# Side chains at the interface: a minibinder against a DUF2059 protein

The target was a DUF2059 domain-containing protein from Betaproteobacteria: MKLKYLLVSCVALFACAQSMAAKPSDESAMKWLEIQGIGRNYPEKVQRSLEAVNKEDHERLLAMTPKAQKAQMKALISRYMKNMQEDLSRPELKKQWLDEEKRAVQKVFTQEEVDVTNRFFSSAQGENILKKIRSFQQHGGNLDDVLSQSDIEKMAEAFGDGAGKSALEKVEHFDKLSDEIIQKNMSQNYLNASDKYTPAFEEQAHGILCKGNKNLPKCAK

The starting design was a 67-residue minibinder: MTKKEEIKKLANMLYQYADRTENPRKKENIRKSADKLLRLADQTDDEDELTDIIKAGIITLFAYMLR

In silico complex, binder last:
């Protein structure tokens, strides 16, 4: 009976080690996000999202604004957009978002899978490959002209089998979690910023519209 | 998993990135890359050629996967 109990304990410890096999450390998960470019150009991405959400409404508002007041309305819109962008780009909001992305990395990948990616792109050749890929993303061109035969062989060696291949196969799962995180954070953060700045913006925009055209129905008061 | 199946998986990942891409030119370029991988895989049963297509697929995936 003691031998059976000992064997059961060994199996349980082995199974626990396998089920607890190495979720990535906080530091390695954050490095993985950095390599992927998650968090890169965060303020610019916030600004593009704000412009996309508000573009139609602001164009309509300017079209409604009398010529004599268009400069004042443009200045009001610019201040509102600046305030919204500064609020949404606060470092603590970026950090909160990246902490959620880090936890998604830790949920999807093992430490070994993250380590393969991080070690490759932290090597001298891997850093150069990353720069070449970023340049290709920015300028376009032919990928075959950007990466050398040696670059191709080294990436295929790292990601063509073992933990590197396993990491690639899991990227879709990570991407789905990341999309949910982004959508949730942008929606909540946008509503919080809008509560601060939109009431005063609407009141001031109304005043500008009415100053230039007192005959509008909403200006009868 | 056969090498042709691996290439189909890589191409499908590229199609998913194309679907998530808003820029029309970039979207079309990603789709053309995926189409090329599938076409090359259909044109051969040579294991060495299929391995080269897998290498091209991995590189192409990283070129569009990184943000």
């Amino acid at each position: 009976m003691k031998l059976k109990y000992l064997l059961v304990s060994c199996v349980a410890l082995f199974a626990c080690a396998q089920s607890m096999a190495a979720k990535p450390s906080d530091e390695s998960a954050m490095k993985w996000l950095e390599i992927q470019g998650i968090g890169r150009n965060y303020p610019e991405k916030v600004q593009r999202s704000l412009e996309a959400v508000n573009k139609e409404d602001h164009e309509r508002l300017l079209a409604m604004t009398p010529k004599a007041q268009k400069a004042q309305m443009k200045a009001l819109i610019s201040r509102y957009m600046k305030n919204m962008q500064e609020d949404l780009s606060r470092p603590e909001l970026k950090k909160q978002w990246l902490d959620e992305e880090k936890r998604a990395v830790q949920k999807v990948f093992t430490q070994e899978e993250v380590d393969v990616t991080n070690r490759f792109f932290s090597s001298a050749q891997g850093e150069n490959i990353l720069k070449k890929i970023r340049s290709f993303q920015q300028h376009g061109g032919n990928l075959d002209d950007v990466l050398s035969q040696s670059d191709i062989e080294k990436m295929a060696e790292a990601f063509g089998d073992g933990a590197g291949k396993s990491a690639l196969e899991k990227v879709e799962h990570f991407d789905k979690l990341s999309d949910e995180i982004i959508q949730k954070n942008m929606s909540q953060n946008y509503l919080n910023a809008s509560d601060k700045y939109t009431p005063a913006f609407e009141e001031q925009a109304h005043g500008i519209l009415c100053k230039g055209n007192k005959n509008l129905p909403k200006c009868a008061k | 998993m056969t090498k042709k199946e691996e290439i189909k998986k890589l191409a499908n990942m590229l199609y998913q990135y194309a679907d998530r891409t808003e820029n029309p030119r970039k979207k079309e370029n990603i789709r053309k890359s995926a189409d090329k991988l599938l076409r090359l895989a259909d044109q051969t049963d040579d294991e060495d050629e299929l391995t080269d297509i897998i290498k091209a697929g991995i590189i192409t995936l990283f070129a569009y996967m990184l943000r």

The site was mostly helical. It combined hydrophobic target residues, including I133, F136, L143, M155, F159 and L168, with an acidic stretch formed by E169, E172, D175 and D179. The binder laid helix 3 against the hydrophobic surface and helix 1 along the acidic stretch, while its C-terminal tail reached the target loop around G37.

All structures and changes in binding described here were computed, not measured. Each design was made from the current lead and compared with it, beginning with the starting sequence.

## 1. M13Y

M13Y appeared to impair predicted binding severely. The methionine, on binder helix 1, had only grazed target L168, and the tyrosine variant could not be placed on the target with confidence. A rigid aromatic ring may have been hard to accommodate, but so slight an original contact did not explain so large a loss.

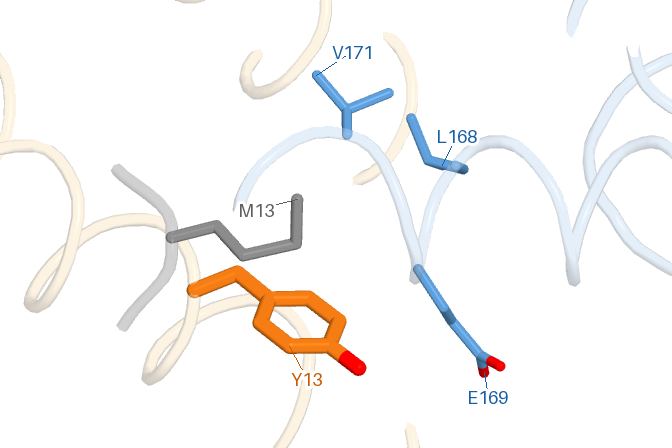
M13Y near target L168, E169 and V171, with the old side chain in gray, the new one in orange and target residues in blue. Here and below, any dashes link polar atoms that lie close in one sampled model; the discussion ignores those that don't recur across predictions.

## 2. K55H

Introducing K55H brought a decline in predicted binding. On binder helix 3, the lysine had rested against target E153 and A156 and formed a salt bridge with E153. No reliable complex emerged for the variant. Histidine is shorter and mostly uncharged at neutral pH, so it plausibly could not maintain that pairing.

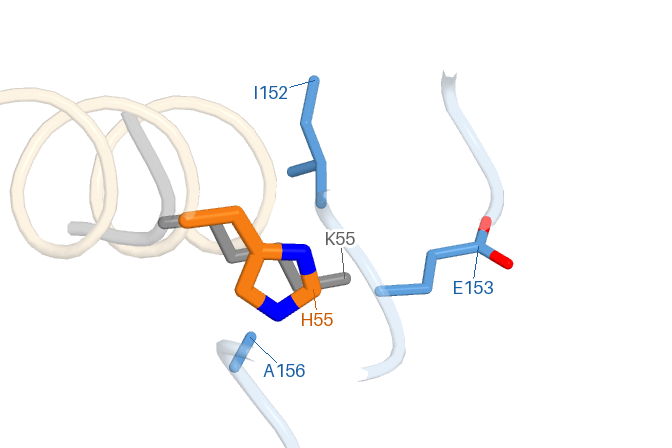
K55H beside target I152, E153 and A156.

## 3. A63L

A63L probably impaired binding, and by a wide computed margin. This helix 3 alanine had sat against target F136 and L143, with its backbone hydrogen-bonded to target Q137. The variant's placement was uncertain, but leucine may have demanded more room than such a close approach allowed.

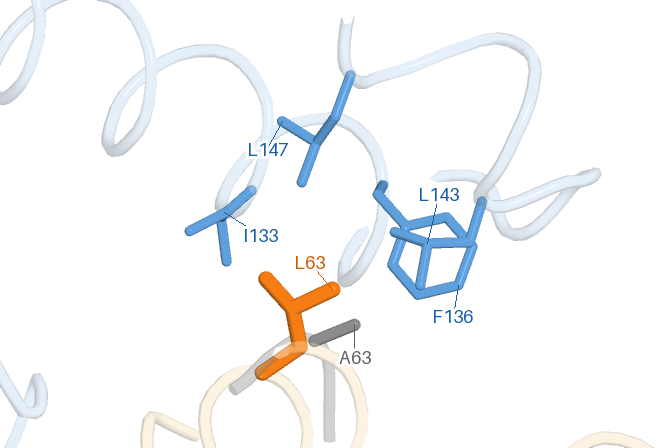
A63L among target I133, F136, L143 and L147.

## 4. R67L

For R67L, predicted affinity was far lower than for the current lead. The binder's terminal arginine had made backbone hydrogen bonds to target Q36, R40 and R134, lain against G37 and I38, and formed a salt bridge with D175. The variant gave no trustworthy binding geometry. Leucine keeps the backbone groups but has no charge, which suggested that the salt bridge helped hold the tail in place.

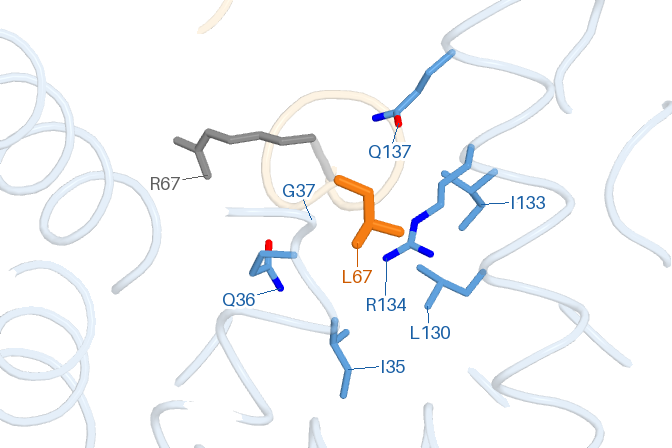
R67L with target Q36, G37, R134 and Q137.

## 5. R67E

R67E appeared to weaken modelled binding greatly. Glutamate put a negative charge on the tail residue that had paired with target D175. Lost attraction, perhaps with added repulsion, was a reasonable inference, although the new contacts could not be established.

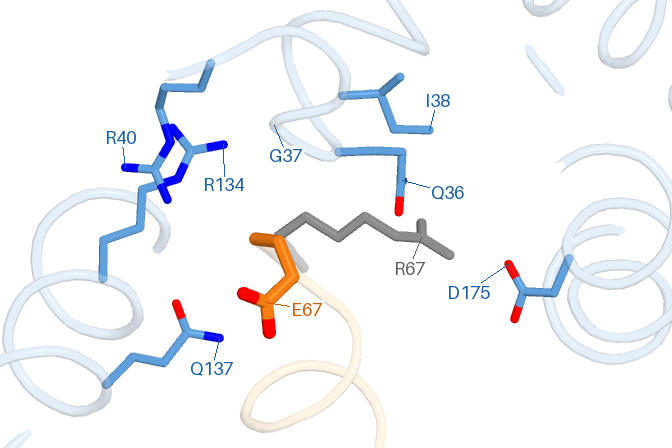
R67E with target Q36, R40, R134 and D175.

## 6. R67Y

With R67Y came a steep decline in predicted binding. Tyrosine offered the tail a broad packing surface and a hydroxyl group, yet the variant had no dependable placement. Presumably neither feature could replace the arginine's ionic link to target D175.

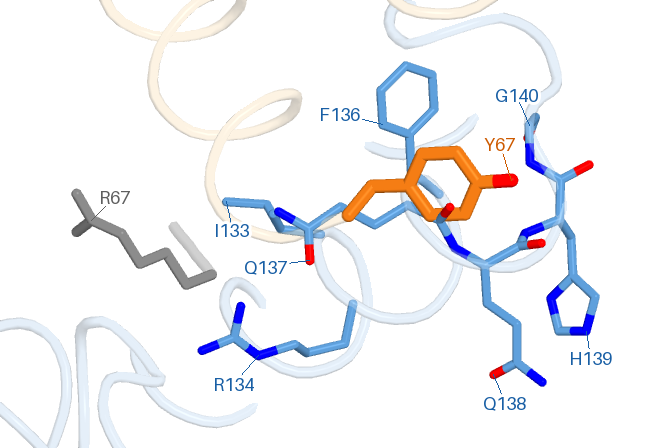
R67Y laid onto the earlier design's pose, near target R134, F136, Q137 and H139.

## 7. R67D

R67D probably impaired binding, according to the prediction. Aspartate likewise could not form a salt bridge with target D175. The loss was milder than with leucine, glutamate or tyrosine, a difference left unexplained without a reliable model of the complex.

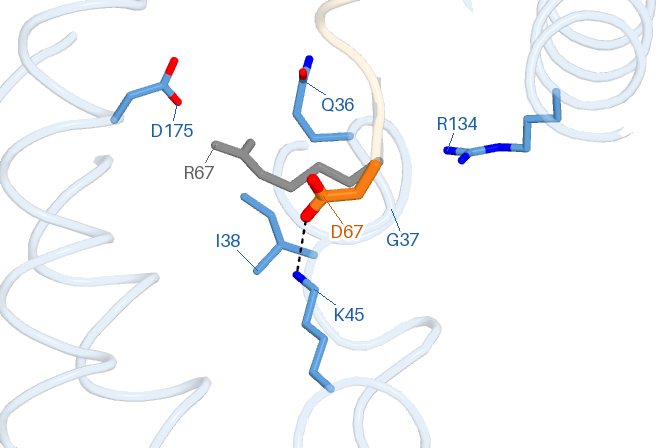
R67D with target Q36, I38, K45, R134 and D175.

## 8. Y17W

The Y17W design had lower computed affinity than the current lead. The tyrosine on binder helix 1 had hydrogen-bonded to target D175. Tryptophan is bulkier and holds its donor group in a different place, so it may have missed that bond, though the variant's arrangement remained uncertain.

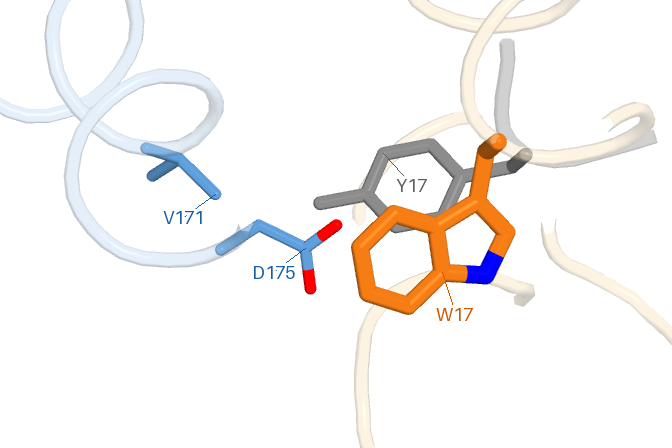
Y17W next to target V171 and D175.

## 9. R20E

R20E appeared to damage predicted binding badly. The helix 1 arginine had leaned on target D175 and formed a salt bridge with D179. No convincing complex was found with glutamate, which would likely turn attraction into repulsion along this acidic stretch.

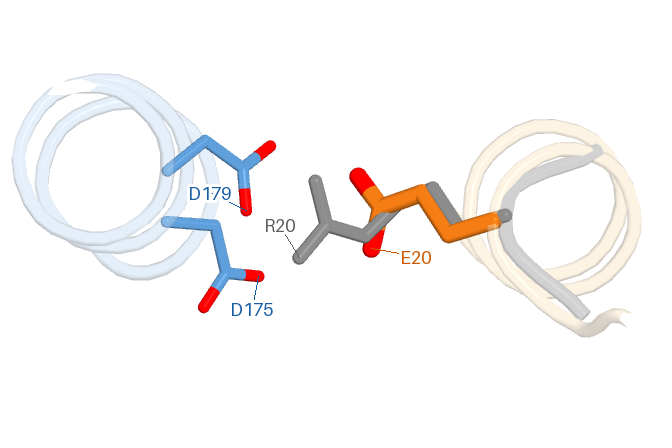
R20E superimposed on the earlier design's pose, beside target D175 and D179.

## 10. A63N

Introducing A63N produced a large drop in expected binding. The variant could not be positioned reliably. Asparagine brought a polar amide to the spot where the binder's alanine had met target F136 and L143. Since nonpolar leucine had also fared badly, excess size was the simplest shared explanation.

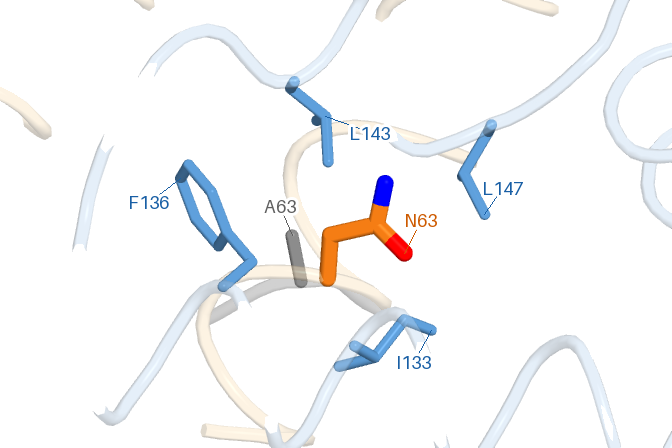
A63N laid onto the earlier design's pose, among target I133, F136, L143 and L147.

## 11. F62I

F62I probably improved binding as modelled, and this design became the current lead. On binder helix 3, isoleucine kept the phenylalanine's contacts with target M155, F159 and L168 but gave up F121. Elsewhere, binder R20 gained a hydrogen bond to the backbone of target D175. The smaller hydrophobic side chain may have let the binder settle more comfortably.

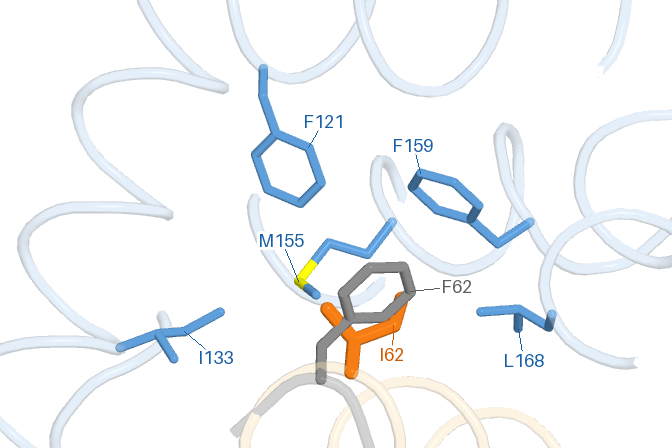
F62I with target F121, M155, F159 and L168.

## 12. M65S

Predicted affinity with M65S was similar to that of the current lead, and the substitution was not kept. The helix 3 methionine had packed against target L168 and V171, whereas serine only brushed Q36 and V171. That packing apparently contributed little on balance.

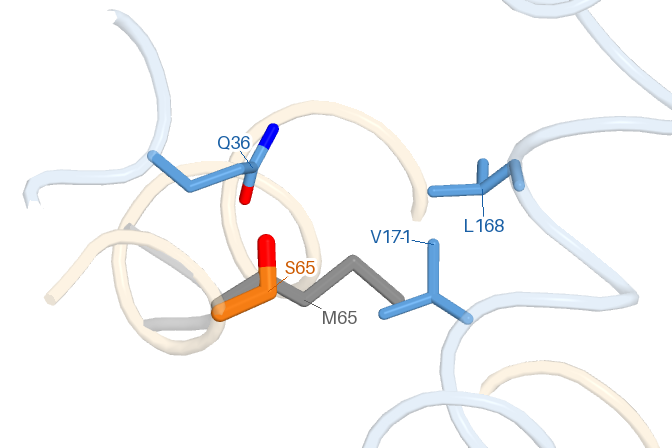
M65S near target Q36, L168 and V171.

## 13. R20K

R20K appeared to have no real effect on predicted binding, so arginine stayed. In the current lead, binder R20 had salt bridges to target D175 and D179, along with packing and a hydrogen bond at D175. Lysine kept only the D175 salt bridge. Set beside R20E, this suggested that positive charge mattered more than the exact contacts.

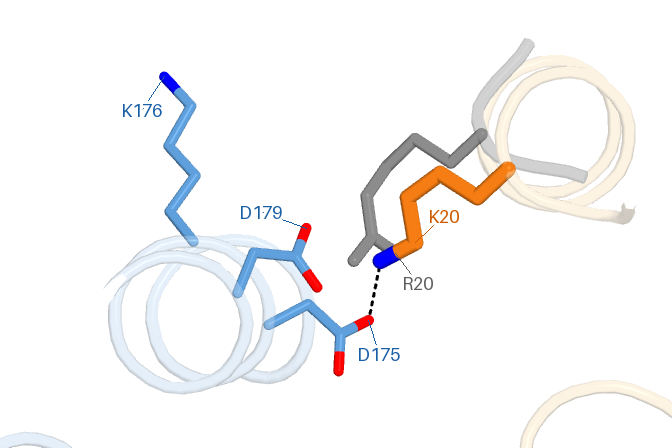
R20K beside target D175, K176 and D179.

## 14. I59A

Introducing I59A gave a large improvement in predicted binding, and it joined F62I in the current lead. The helix 3 isoleucine had touched target L143, L147, I152 and M155, while alanine reached only I152 and M155.

Contacts also shifted elsewhere. Binder K36, on helix 2, gained a salt bridge with target D144, and binder I58 moved from target F159 to A156. Binder D52 came close to target E153, a potentially unfavorable meeting of like charges. Removing bulk may have allowed a closer overall fit that outweighed this cost.

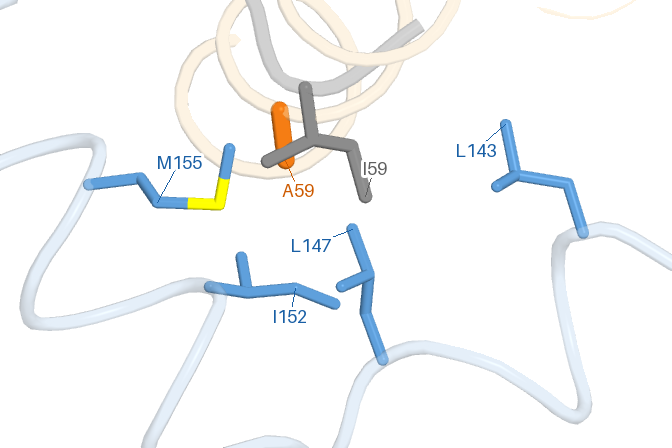
I59A with target L143, L147, I152 and M155.

## 15. Q16R

Q16R probably strengthened binding, by the computed comparison, and was carried forward with F62I and I59A. By this stage the helix 1 glutamine made only glancing contact with target E172. Arginine lay against E172 and formed a salt bridge with it, and binder M65 regained contact with target L168. A longer, positive side chain seemed well matched to the acidic surface.

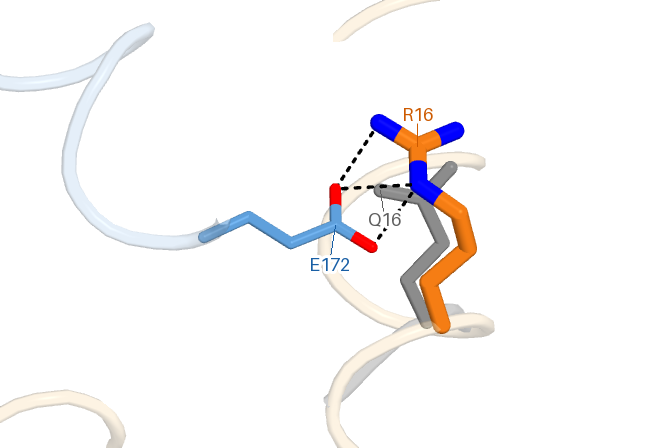
Q16R next to target E172.

## 16. R67K

The R67K design had about the same expected affinity as the current lead and was not adopted. Lysine preserved the tail's backbone hydrogen bonds to target Q36 and R40, its packing against G37 and I38, and its salt bridge with D175. Binder Y17, M65 and L66 lost contacts with target D175, L168 and I35, respectively, at no evident net cost. The contrast with the other substitutions here pointed to positive charge as the key property.

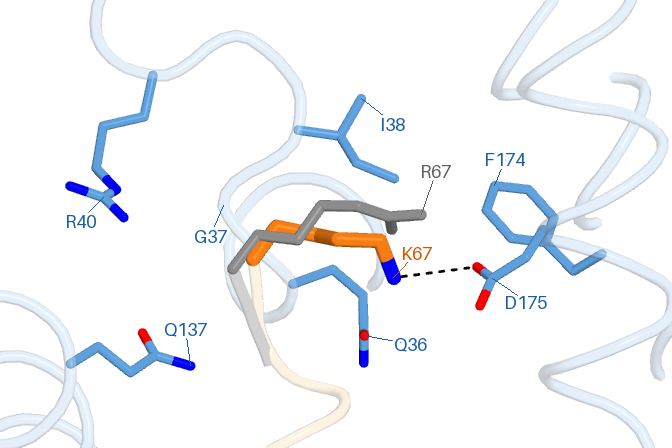
R67K with target Q36, G37, I38, R40 and D175.

## 17. L61K

L61K appeared to impair modelled binding and was dropped. The helix 3 leucine had scarcely reached target L168, and lysine made fuller contact with it. However, binder Y17 lost its hydrogen bond to target D175, and binder Y64 lost its packing against target L143. Those losses, or the cost of placing a charge beside a hydrophobic surface, may have accounted for the decline.

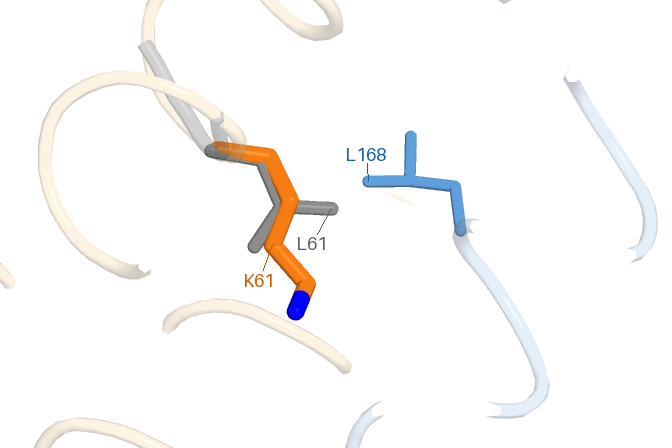
L61K next to target L168.

## 18. R20K

Introducing R20K into the updated lead brought no appreciable shift in predicted binding, and arginine was retained. Binder R20 had rested on target D175 and paired with D179, while lysine paired with D175 instead. Again, either positive side chain seemed adequate.

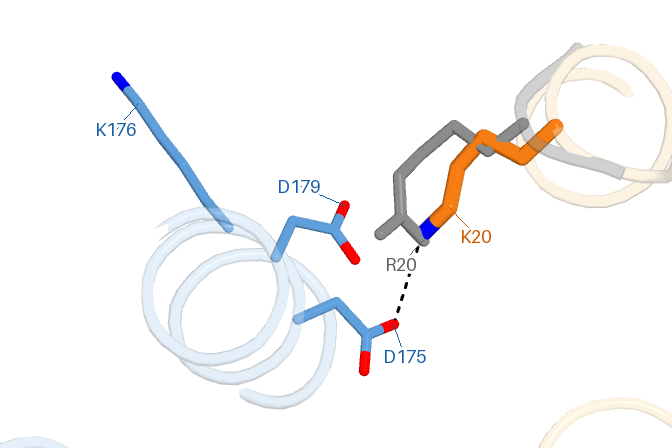
R20K with target D175, K176 and D179.

## The best design and what the target favors

The best design combined Q16R/I59A/F62I and was predicted, with a confidently modelled interface, to bind far better than the start: MTKKEEIKKLANMLYRYADRTENPRKKENIRKSADKLLRLADQTDDEDELTDIIKAGIATLIAYMLR

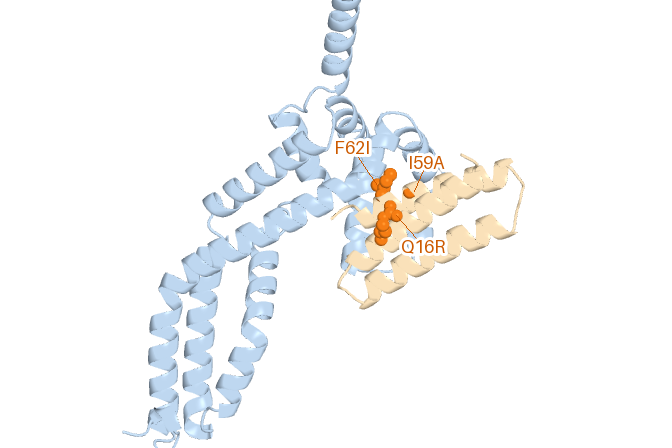
The final complex, with the target in pale blue, the binder in pale orange and the Q16R/I59A/F62I side chains as orange spheres.

Along the target's acidic stretch, the predictions favored positive side chains on the binder: arginine at 16, facing target E172, and arginine or lysine at 20 and 67, near target D175. They also preferred binder Y17 to tryptophan and binder K55, paired with target E153, to histidine. Binder E6 and K9 formed salt bridges with target K165 and E169, but their importance went untested.

Against the hydrophobic surface, the predictions favored compact nonpolar residues on binder helix 3: alanine at 59 and 63, and isoleucine at 62. Fit seemed to matter more than bulk, and position 65 tolerated serine. The binder changes to avoid, by these predictions, were enlarging A63, placing lysine at 61, reversing the charge at 20 and removing the positive charge at 67.